Reworking an antibody Fv against a DUF4280 domain-containing protein from Bradyrhizobium

The target is a DUF4280 domain-containing protein from Bradyrhizobium, and the sequence used here may be one domain of it. The binder is an antibody Fv, a VH and a VL domain. Every structure described here is a model, and every verdict on binding comes from a predicted interface score, not from a laboratory measurement.

Target sequence: MPGFLVNLSTTVTCTHQGPAKPTMTAPNVLVMGQPVAMQTSVYVVTLCTLPPPPGANGPCATAPTWFNAAKRVFANGVPVLLQDSQALCIPSGTPLIISANQARVLGM

Starting design, VH and VL: VH: QVQLVQSGAEVKKPGASVKVSCKVSGYSITDYYTHWVRQAPGKGLEWMGGFSLALDNKIYAQKFQGRVTMTEDTSTDTAYMELSSLRSEDTAVYYCATALLEDGSLVWFDPWGRGTLVTVSS VL: QSALTQPPSASGSPGQSVTISCTGTSSDNGVLDLVSWYQQHPGKAPKLMIYEATNRPSGVPDRFSGSKSGNTASLTVSGLQAEDEADYYCSSYDVSLNRVVFGTGTKVTVL

A model of the two together, with the target as the first chain:
């Protein structure tokens, strides 16, 4: 499905309001002036509010695997991420949330 | 450039509470994550916690759980840190420090306020 | 709780280089190093010198550089000047304890 490309300035959080940042982008491929994120980009979560054991199964630390990346748009041979791409956090098993993104550049 | 304006020095007795303010000047506080860091005389930096109303995010260091409350007032662009049940070892300079929400991980701080000295003595 | 370990002091003559280590930087997420460095002159607030291990904010001279290898981050101050005499703190994020951690601090003296 078409979706807006994810870049370095896209607002991504865990479901517990912890910001998430990609470990790697394609610095040579810009969308709205910012490097794109790729299917291989592991996201690191900080400041997750989910308690650690025994109270809960947090905090969210990483989201290592992306599903439903772009099928036709690549950066350096790797599919780029779209707003409807999905990832789960470790250790919580809960999703990343894309809450704000650029709204100009679509991919499929 | 954003400036952080902190409230003035305070002297408190053991068992009292203190509420330190940190005004974001020239920008909206809703663009920032606010951290609080203290420094006892002659000692290093100690992180107390952080807060953002815009993210609905509040994290207190375990050492301060139950004694600290962090809030914001968006109408005045002011962050607050309240520390209760004060002890002499709470004597320190209390800094607010910010991270711009758009900058990502929010765990490095620029700028810092000038600090607020809180002295706890009987 | 646990502080990052730094040497308590370092010194150099004007024009020389000084390197400060910061040990115990966590990589439990294995991917991104969230180390920052702060300079603090006496009676002043800390100032950000390096973020994300190697990046300089605007307005910080390029003689300040950061690096990280394994569990150790380093701040190098080249071309030492008198105004570089200050306390320096590293900081990192401990994801398992969900907290920011500061180093023990290093006093840099310019001889």
């Amino acid at each position: 499905m078409p979706g807006f490309l994810v870049n370095l300035s896209t607002t991504v959080t865990c479901t517990h309001q912890g910001p998430a940042k990609p470990t790697m982008t394609a610095p040579n491929v810009l969308v709205m002036g910012q490097p794109v994120a790729m299917q291989t980009s592991v996201y690191v979560v900080t400041l997750c509010t989910l308690p650690p054991p025994p109270g809960a199964n947090g905090p969210c630390a990483t989201a290592p695997t992306w599903f439903n990346a772009a099928k036709r748009v690549f950066a350096n041979g790797v599919p780029v991420l779209l707003q409807d791409s999905q990832a789960l956090c470790i250790p919580s098993g809960t999703p990343l949330i894309i809450s704000a993104n650029q709204a100009r550049v679509l991919g499929m | 450039q954003v400036q952080l304006v902190q409230s003035g020095a305070e002297v408190k007795k053991p068992g009292a509470s203190v509420k330190v303010s940190c005004k974001v000047s020239g920008y909206s506080i809703t663009d920032y994550y606010t951290h609080w860091v203290r420094q006892a005389p002659g000692k290093g930096l100690e992180w107390m916690g952080g807060f953002s109303l815009a993210l609905d995010n509040k994290i207190y260091a375990q050492k301060f759980q139950g004694r600290v409350t962090m809030t914001e007032d968006t109408s005045t662009d002011t962050a607050y840190m309240e520390l209760s049940s004060l002890r002499s070892e709470d004597t320190a300079v209390y800094y607010c420090a910010t991270a711009l929400l758009e900058d990502g991980s929010l765990v490095w701080f620029d700028p810092w306020g000038r600090g607020t000295l809180v002295t706890v003595s009987s | 709780q646990s502080a990052l370990t730094q040497p308590p002091s370092a010194s150099g003559s004007p024009g020389q280089s000084v390197t400060i280590s910061c040990t115990g930087t966590s990589s439990d997420n294995g991917v991104l190093d969230l180390v920052s460095w702060y300079q603090q002159h006496p009676g002043k607030a800390p100032k950000l010198m390096i973020y994300e291990a190697t990046n300089r904010p605007s307005g910080v001279p390029d003689r300040f550089s950061g690096s990280k290898s394994g569990n150790t981050a380093s701040l190098t101050v080249s071309g030492l000047q008198a105004e570089d005499e200050a306390d320096y703190y590293c900081s990192s994020y401990d994801v398992s304890l969900n907290r920011v951690v500061f180093g023990t601090g290093t006093k840099v003296t310019v001889l």

Residues are numbered sequentially along each chain. The starting design was modelled sitting across a stretch of the target running from T46 to T49, with L47 near the middle. From VH, Y33, I59 and V107 all rested against L47, while the side chain of N57 hydrogen-bonded to the backbone of Q17 and L47. In the long third VH loop, S105 made a backbone hydrogen bond to T46 and L106 lay against P19. From VL, Y93 covered T46 and L47 and hydrogen-bonded to the backbone of L47, V95 met A61, and N98 reached the backbone of C48 and rested on P59. This design was the first baseline, and each variant below was compared with the best design so far.

The first variant combined VH I59Q with VL L34M. I59, in the second VH loop, rested on target L47 and T49; L34, in the first VL loop, made only slight contact with V44 and T46. The variant was inferior by the score, so the baseline stayed. Q59 gained side-chain hydrogen bonds to the backbone of L47 and C48 but no longer covered T49, while M34 made fuller contact with V44 and T46. Swapping a greasy side chain for a polar one at 59 may have cost more than the new hydrogen bonds returned, though the two replacements were not separated.

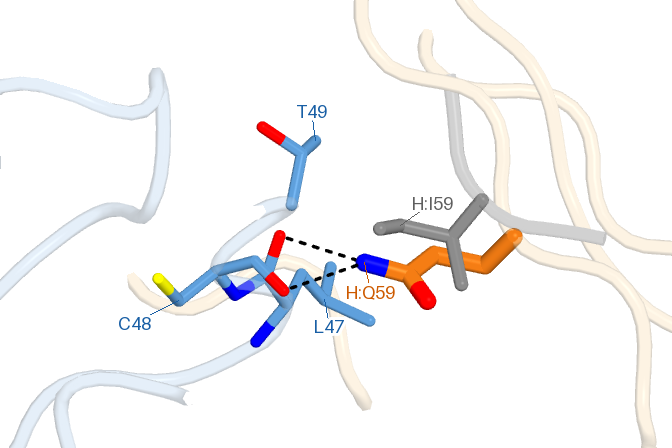
VH I59Q in close-up, with the old side chain in gray, the new one in orange and target residues L47, C48 and T49 in blue. Throughout, dashed lines are the polar contacts of just the one model drawn; the description keeps to bonds found in a majority of the models.

Next came VH N57R with VL Y93L/V95I/S96D. N57 and Y93 both supplied side-chain hydrogen bonds to the target backbone, V95 touched A61, and S96 only grazed P59. Predicted binding was far weaker, and the baseline was kept. The model gave no trustworthy placement for this variant, so its new contacts cannot be read. One likely contributor is Y93L, since leucine cannot replace tyrosine's hydrogen bond to L47, but four changes came together.

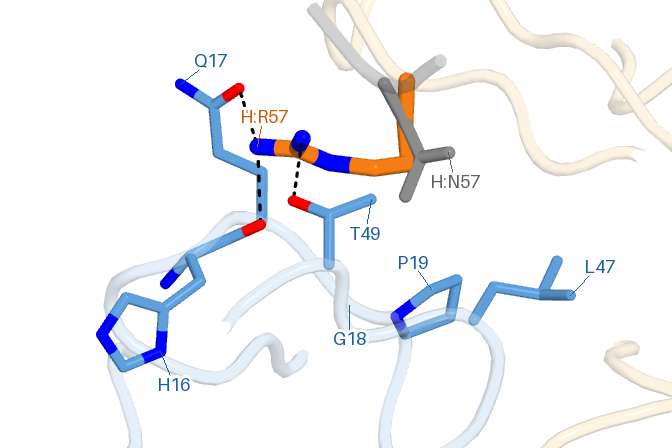
VH N57R in close-up, with target residues H16, Q17, G18, P19, L47 and T49.

A single replacement followed: VL N98S, in the third VL loop. N98 hydrogen-bonded through its side chain to the backbone of C48 and rested on P59. Computed binding went up, and S98 was carried forward into the new baseline. The smaller serine kept both contacts, so the contact list alone does not explain the gain.

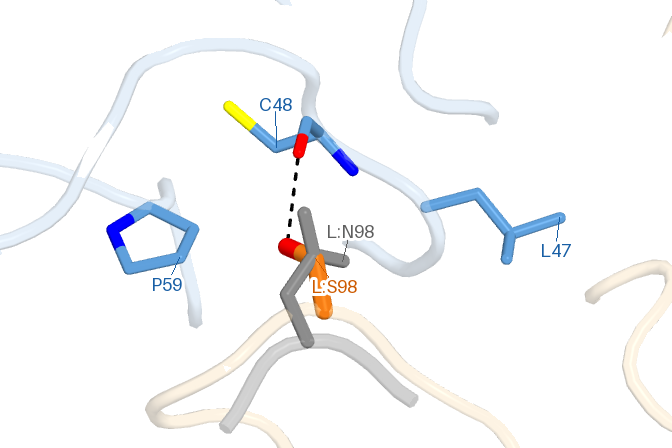
VL N98S in close-up, with target residues L47, C48 and P59.

The next variant joined VH L55W/E102K with VL L34G/S96D. In the baseline these were peripheral positions: L55 brushed T13 and Q17, L34 brushed T46, S96 brushed P52 and P59, and E102 had no steady contact with the target. The combination was predicted to be very harmful and was dropped. Again no reliable arrangement emerged. The set changed both bulk and charge, either of which could have upset the fit, and nothing here says which replacement mattered most.

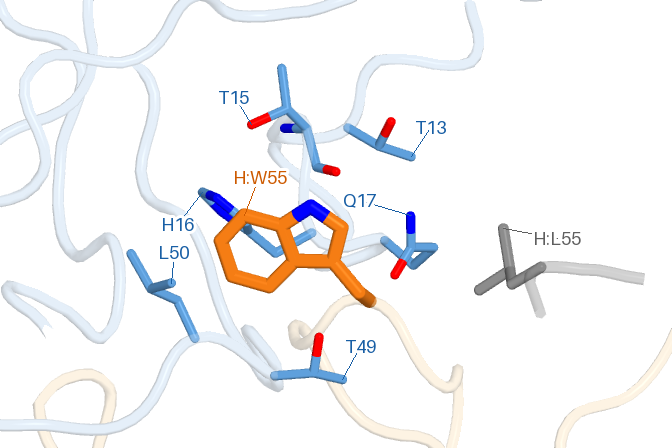
VH L55W in close-up, with the variant laid onto the earlier design's pose and target residues T13, T15, H16, Q17, T49 and L50 shown.

Then VH Y33I/L55M/I59V was tried with VL S98G. Y33 and I59 both lay on L47, I59 also covered T49, L55 had only its light touch on T13 and Q17, and S98 held the backbone of C48. By the score this variant was inferior, and the baseline did not change. I33 and V59 still met L47, and M55 reached T13 and P19, but the whole pose shifted, and S105 and V107 lost their contacts with T46 and L47. G98 only grazed P59. Glycine has no side chain with which to hold C48, which probably hurt, although the other three replacements may have contributed.

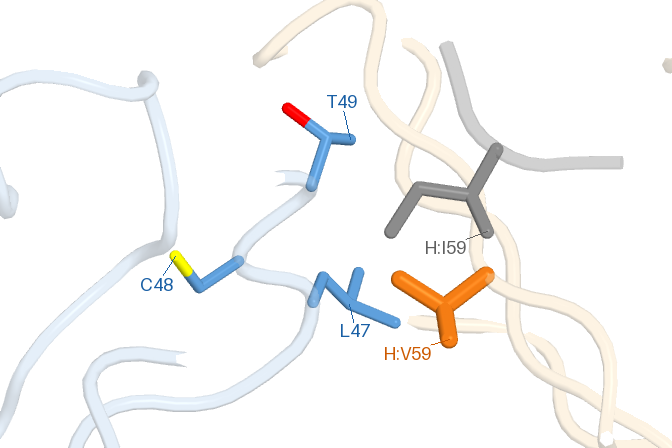
VH I59V in close-up, with target residues L47, C48 and T49.

VH N57I/I59L/L106F and VL S96M made up the next variant. N57 was still hydrogen-bonding to the backbone of Q17 and L47, I59 lay on L47 and T49, L106 lay on P19, and S96 sat at the edge near P52 and P59. Computed binding went down sharply, leaving the baseline in place. The model could not settle on a binding arrangement. Isoleucine at 57 cannot form asparagine's side-chain hydrogen bonds, a plausible part of the loss, but the four effects cannot be divided.

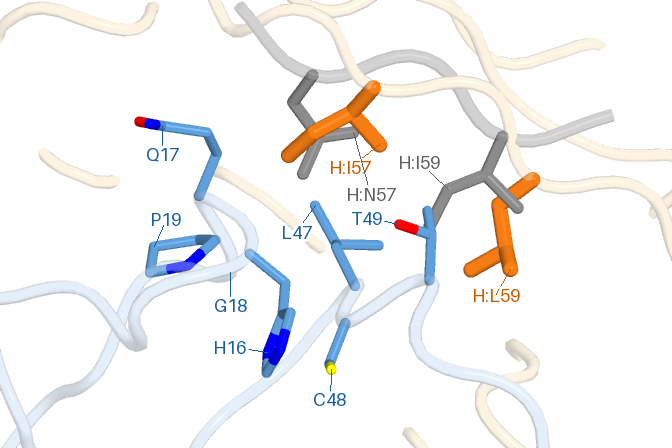
VH N57I and I59L in close-up, with target residues H16, Q17, G18, P19, L47, C48 and T49.

Another four-part variant paired VH L55H/G104R with VL L34F/Y93L. L55 and L34 were lightly engaged, G104 in the third VH loop skimmed P19 and K21, and Y93 covered T46 and L47 while bonding to the backbone of L47. Predicted binding was far weaker, and none of the four was kept. No dependable pose was found. Y93L once more removed a side chain able to hydrogen-bond to L47, which may have contributed, but it was not tested alone.

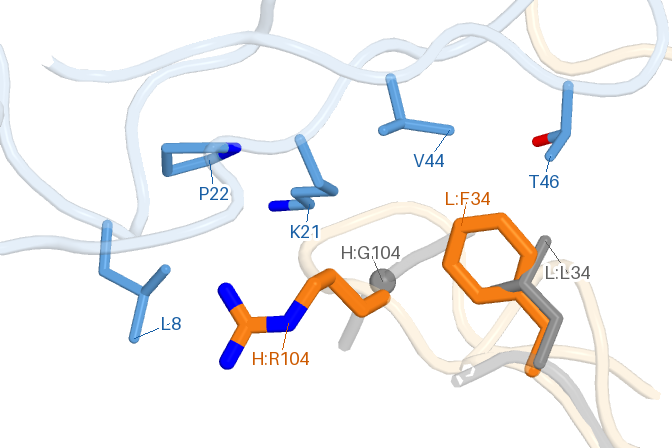
VH G104R and VL L34F in close-up, with the variant laid onto the earlier design's pose and target residues L8, K21, P22, V44 and T46 shown.

Two of those VH positions returned in L55Y/G104R. As before, L55 touched T13 and Q17 only lightly, and G104 did little more at P19 and K21. This pair was superior by the score and became the new baseline. Y55 now covered T11, T13 and P19, and the side chain of R104 hydrogen-bonded to the backbone of T23. VL N29 and V31 also picked up contacts with V44 and V42, though S105 lost its backbone hydrogen bond to T46. The larger aromatic ring at 55 and the longer polar side chain at 104 probably helped by reaching more of the target, but their shares are unknown.

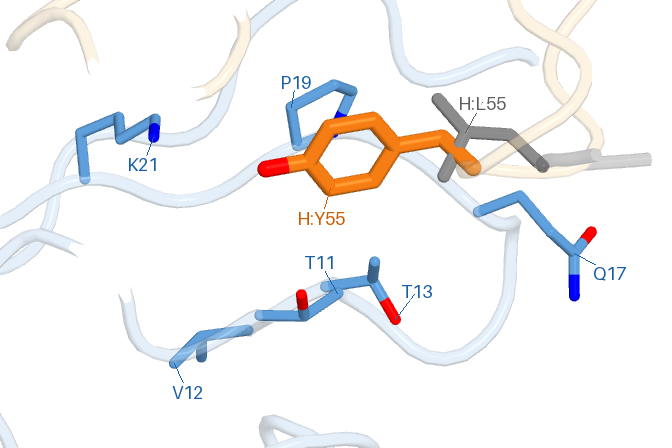
VH L55Y in close-up, with target residues T11, V12, T13, Q17, P19 and K21.

VH Y33W was then tested alone. Y33 rested on L47. The replacement was predicted to be very harmful, and Y33 stayed. The model offered no convincing placement for W33. Tryptophan is bulkier than tyrosine, and in these surroundings the extra size may not have been accommodated.

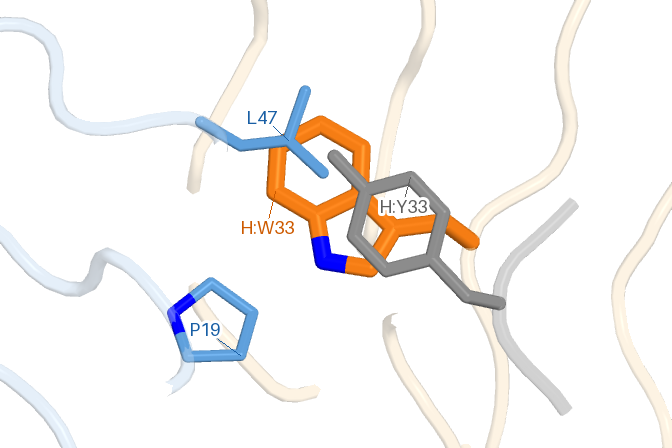
VH Y33W in close-up, with target residues P19 and L47.

Another lone replacement, VH V107I, came next. V107, in the third VH loop, rested on T46 and L47. Computed binding fell a long way, so valine remained in the baseline. I107 kept both of those contacts, but VL N29 and V31 lost theirs with V42 and V44. Isoleucine is slightly larger, and that may have disturbed the fit elsewhere.

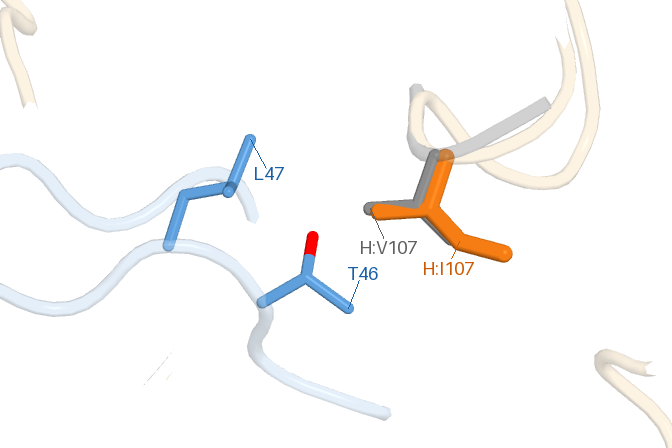
VH V107I in close-up, with target residues T46 and L47.

The following variant carried VH Y55Q/L106N and VL V95D/S98T. Y55 covered T11, T13 and P19, L106 lay on P19 and K21, V95 met A61, and S98 hydrogen-bonded to the backbone of C48. It was far inferior by the score and was set aside, with no clear pose to interpret. Replacing V95 with a charged aspartate beside A61 is one plausible problem, and losing the ring at 55 is another; the variant does not separate them.

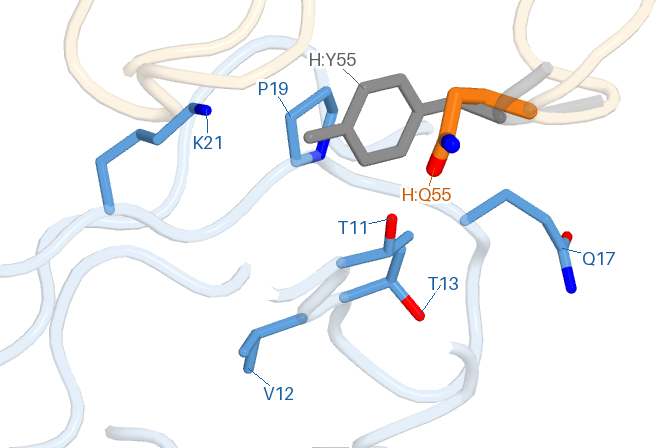
VH Y55Q in close-up, with the variant laid onto the earlier design's pose and target residues T11, V12, T13, Q17, P19 and K21 shown.

VH Y33W came back, this time with VL V95T. The baseline residues rested on L47 and A61 respectively. Predicted binding was again far weaker, and neither replacement was carried forward. The pose remained unresolved. The bulk of W33 may still have been the difficulty, and T95 did not overcome it.

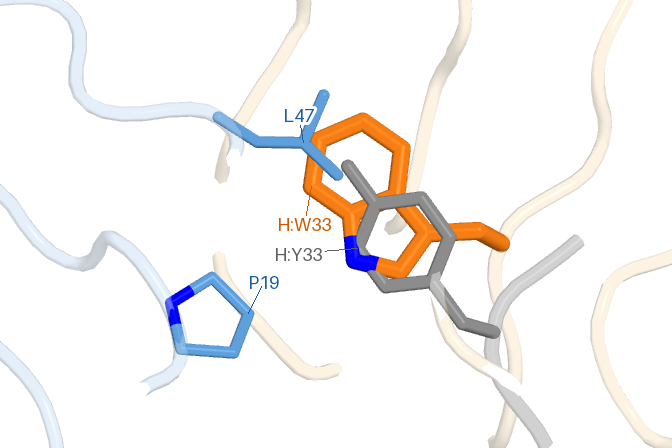
VH Y33W, from the variant that also carried VL V95T, in close-up with target residues P19 and L47.

VL V95T was also paired with VH V107I. V107 touched T46 and L47, and V95 touched A61. This variant was inferior by the score, though not as severely as V107I alone, and the baseline held. Both new side chains kept their predecessors' contacts. Y55 gained contacts with Q17 but lost T11, and VL N29 again lost V44. T95 may have softened the cost of I107, although the contacts do not show how.

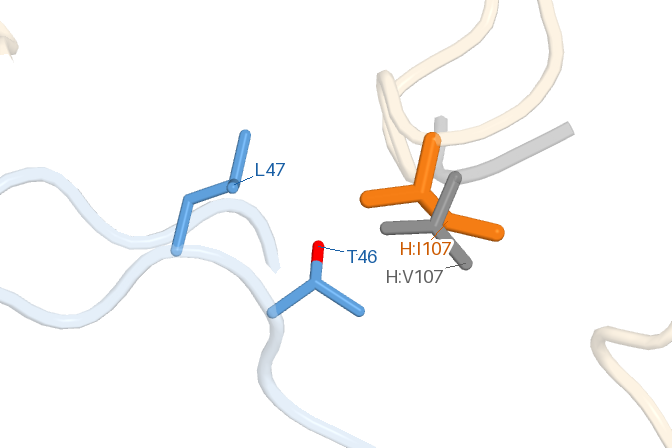
VH V107I, from the variant that also carried VL V95T, in close-up with target residues T46 and L47.

A broader combination joined VH Y33W/L106Y/V107I with VL V95T. In the baseline, Y33 lay on L47, L106 on P19 and K21, V107 on T46 and L47, and V95 on A61. Computed binding went up, and all four replacements entered the new baseline. W33 now covered both P19 and L47, Y106 rested on P19, and I107 and T95 kept the old contacts. H35 reached L47, and D103 formed a salt bridge with K21. That pairing of opposite charges, together with the wider aromatic contact at P19, may account for the gain. W33 and I107 had each failed in other company, so the benefit belongs to the combination.

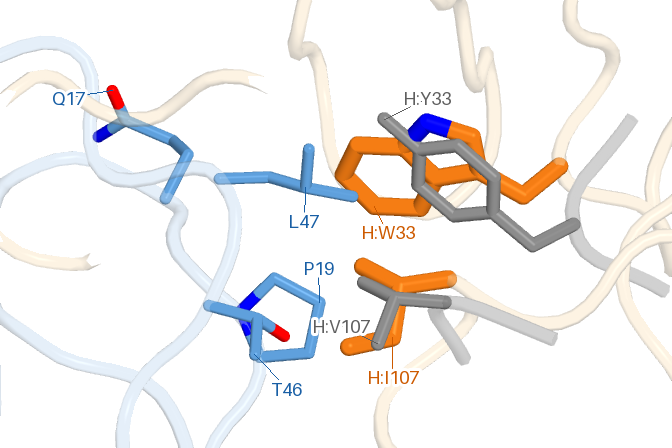
VH Y33W and V107I in close-up, with target residues Q17, P19, T46 and L47.

From there, VH H35Q/R104M/Y106F was combined with VL S96W. H35 rested on L47, R104 lay on S9 and hydrogen-bonded to T11, Y106 rested on P19, and S96 still only skimmed P52 and P59. The result was predicted to be very harmful, and the baseline was retained. No believable placement was found. Methionine cannot reproduce arginine's hydrogen bond or charge, which may have mattered, but the other three changes remain possible causes.

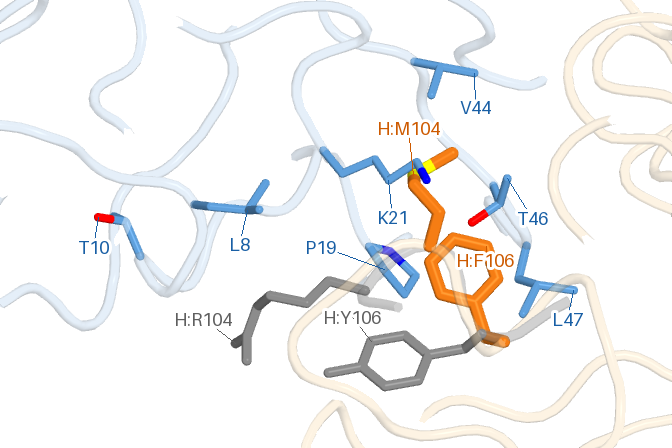
VH R104M and Y106F in close-up, with the variant laid onto the earlier design's pose and target residues L8, T10, P19, K21, V44, T46 and L47 shown.

VH D56N/R104D was tried on the same baseline. D56 made a light contact with Q17, while R104 lay on S9 and hydrogen-bonded to T11. Predicted binding was much weaker, and the pair was rejected. N56 kept its light touch, but D104 only grazed its neighbors, from L8 to T11 and at P19 and A20. The shorter, oppositely charged side chain probably could not replace what arginine had provided, though D56N was not tested separately.

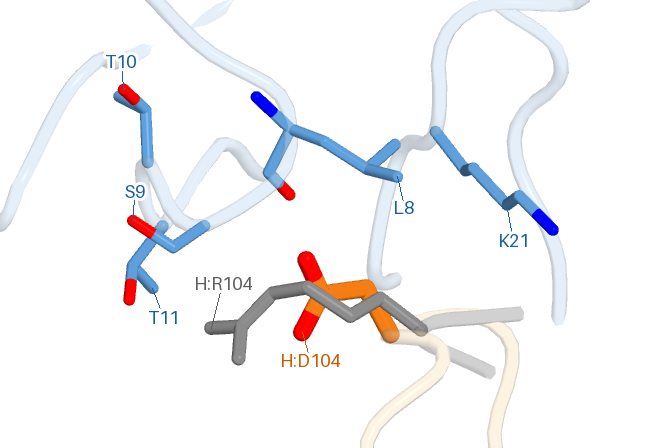
VH R104D in close-up, with target residues L8, S9, T10, T11 and K21.

That closed the series. The overall best was the design carrying VH Y33W/L55Y/G104R/L106Y/V107I and VL V95T/N98S, and its predicted binding was far stronger than that of the starting design.

Final design, VH and VL: VH: QVQLVQSGAEVKKPGASVKVSCKVSGYSITDYWTHWVRQAPGKGLEWMGGFSLAYDNKIYAQKFQGRVTMTEDTSTDTAYMELSSLRSEDTAVYYCATALLEDRSYIWFDPWGRGTLVTVSS VL: QSALTQPPSASGSPGQSVTISCTGTSSDNGVLDLVSWYQQHPGKAPKLMIYEATNRPSGVPDRFSGSKSGNTASLTVSGLQAEDEADYYCSSYDTSLSRVVFGTGTKVTVL

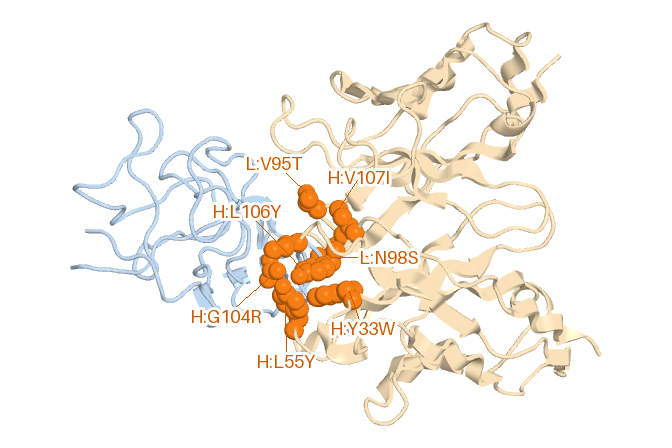
The whole final complex, with the target in pale blue, the binder in pale orange and the side chains that differ from the start as orange spheres.

What does this target want from a binder? The predictions favor a close, largely nonpolar cover over L47 and P19. VH I59 is best left alone, since glutamine, valine and leucine there all appeared in losing variants. W33, Y106 and I107 suit this surface as a set with VL T95; W33 or I107 alone was strongly unfavorable.

The exposed backbone of the target calls for side chains that can hydrogen-bond. VH N57 serves Q17 and L47, VL Y93 serves L47, and VL S98 serves C48. Serine at 98 is the best-supported of these choices, because it was tested alone. Replacements at 57 and 93 lost only in groups, so the case for keeping those residues is sensible but less certain.

Around T11, T13 and P19, the predictions favor an aromatic tyrosine at VH 55 together with arginine at 104, which reaches S9 and T11 in the final model. Aspartate or methionine at 104 is best avoided. K21 invites acidic partners, and in the final model VH D103 and VL E52 both form salt bridges with it. VL 34 and 96 gave no improvement with any replacement tried, always in combination, so L34 and S96 are the cautious choices. Above all, the predictions favor judging the larger side chains at this interface together with their neighbors, because the same replacement could fail in one setting and belong to the best design in another.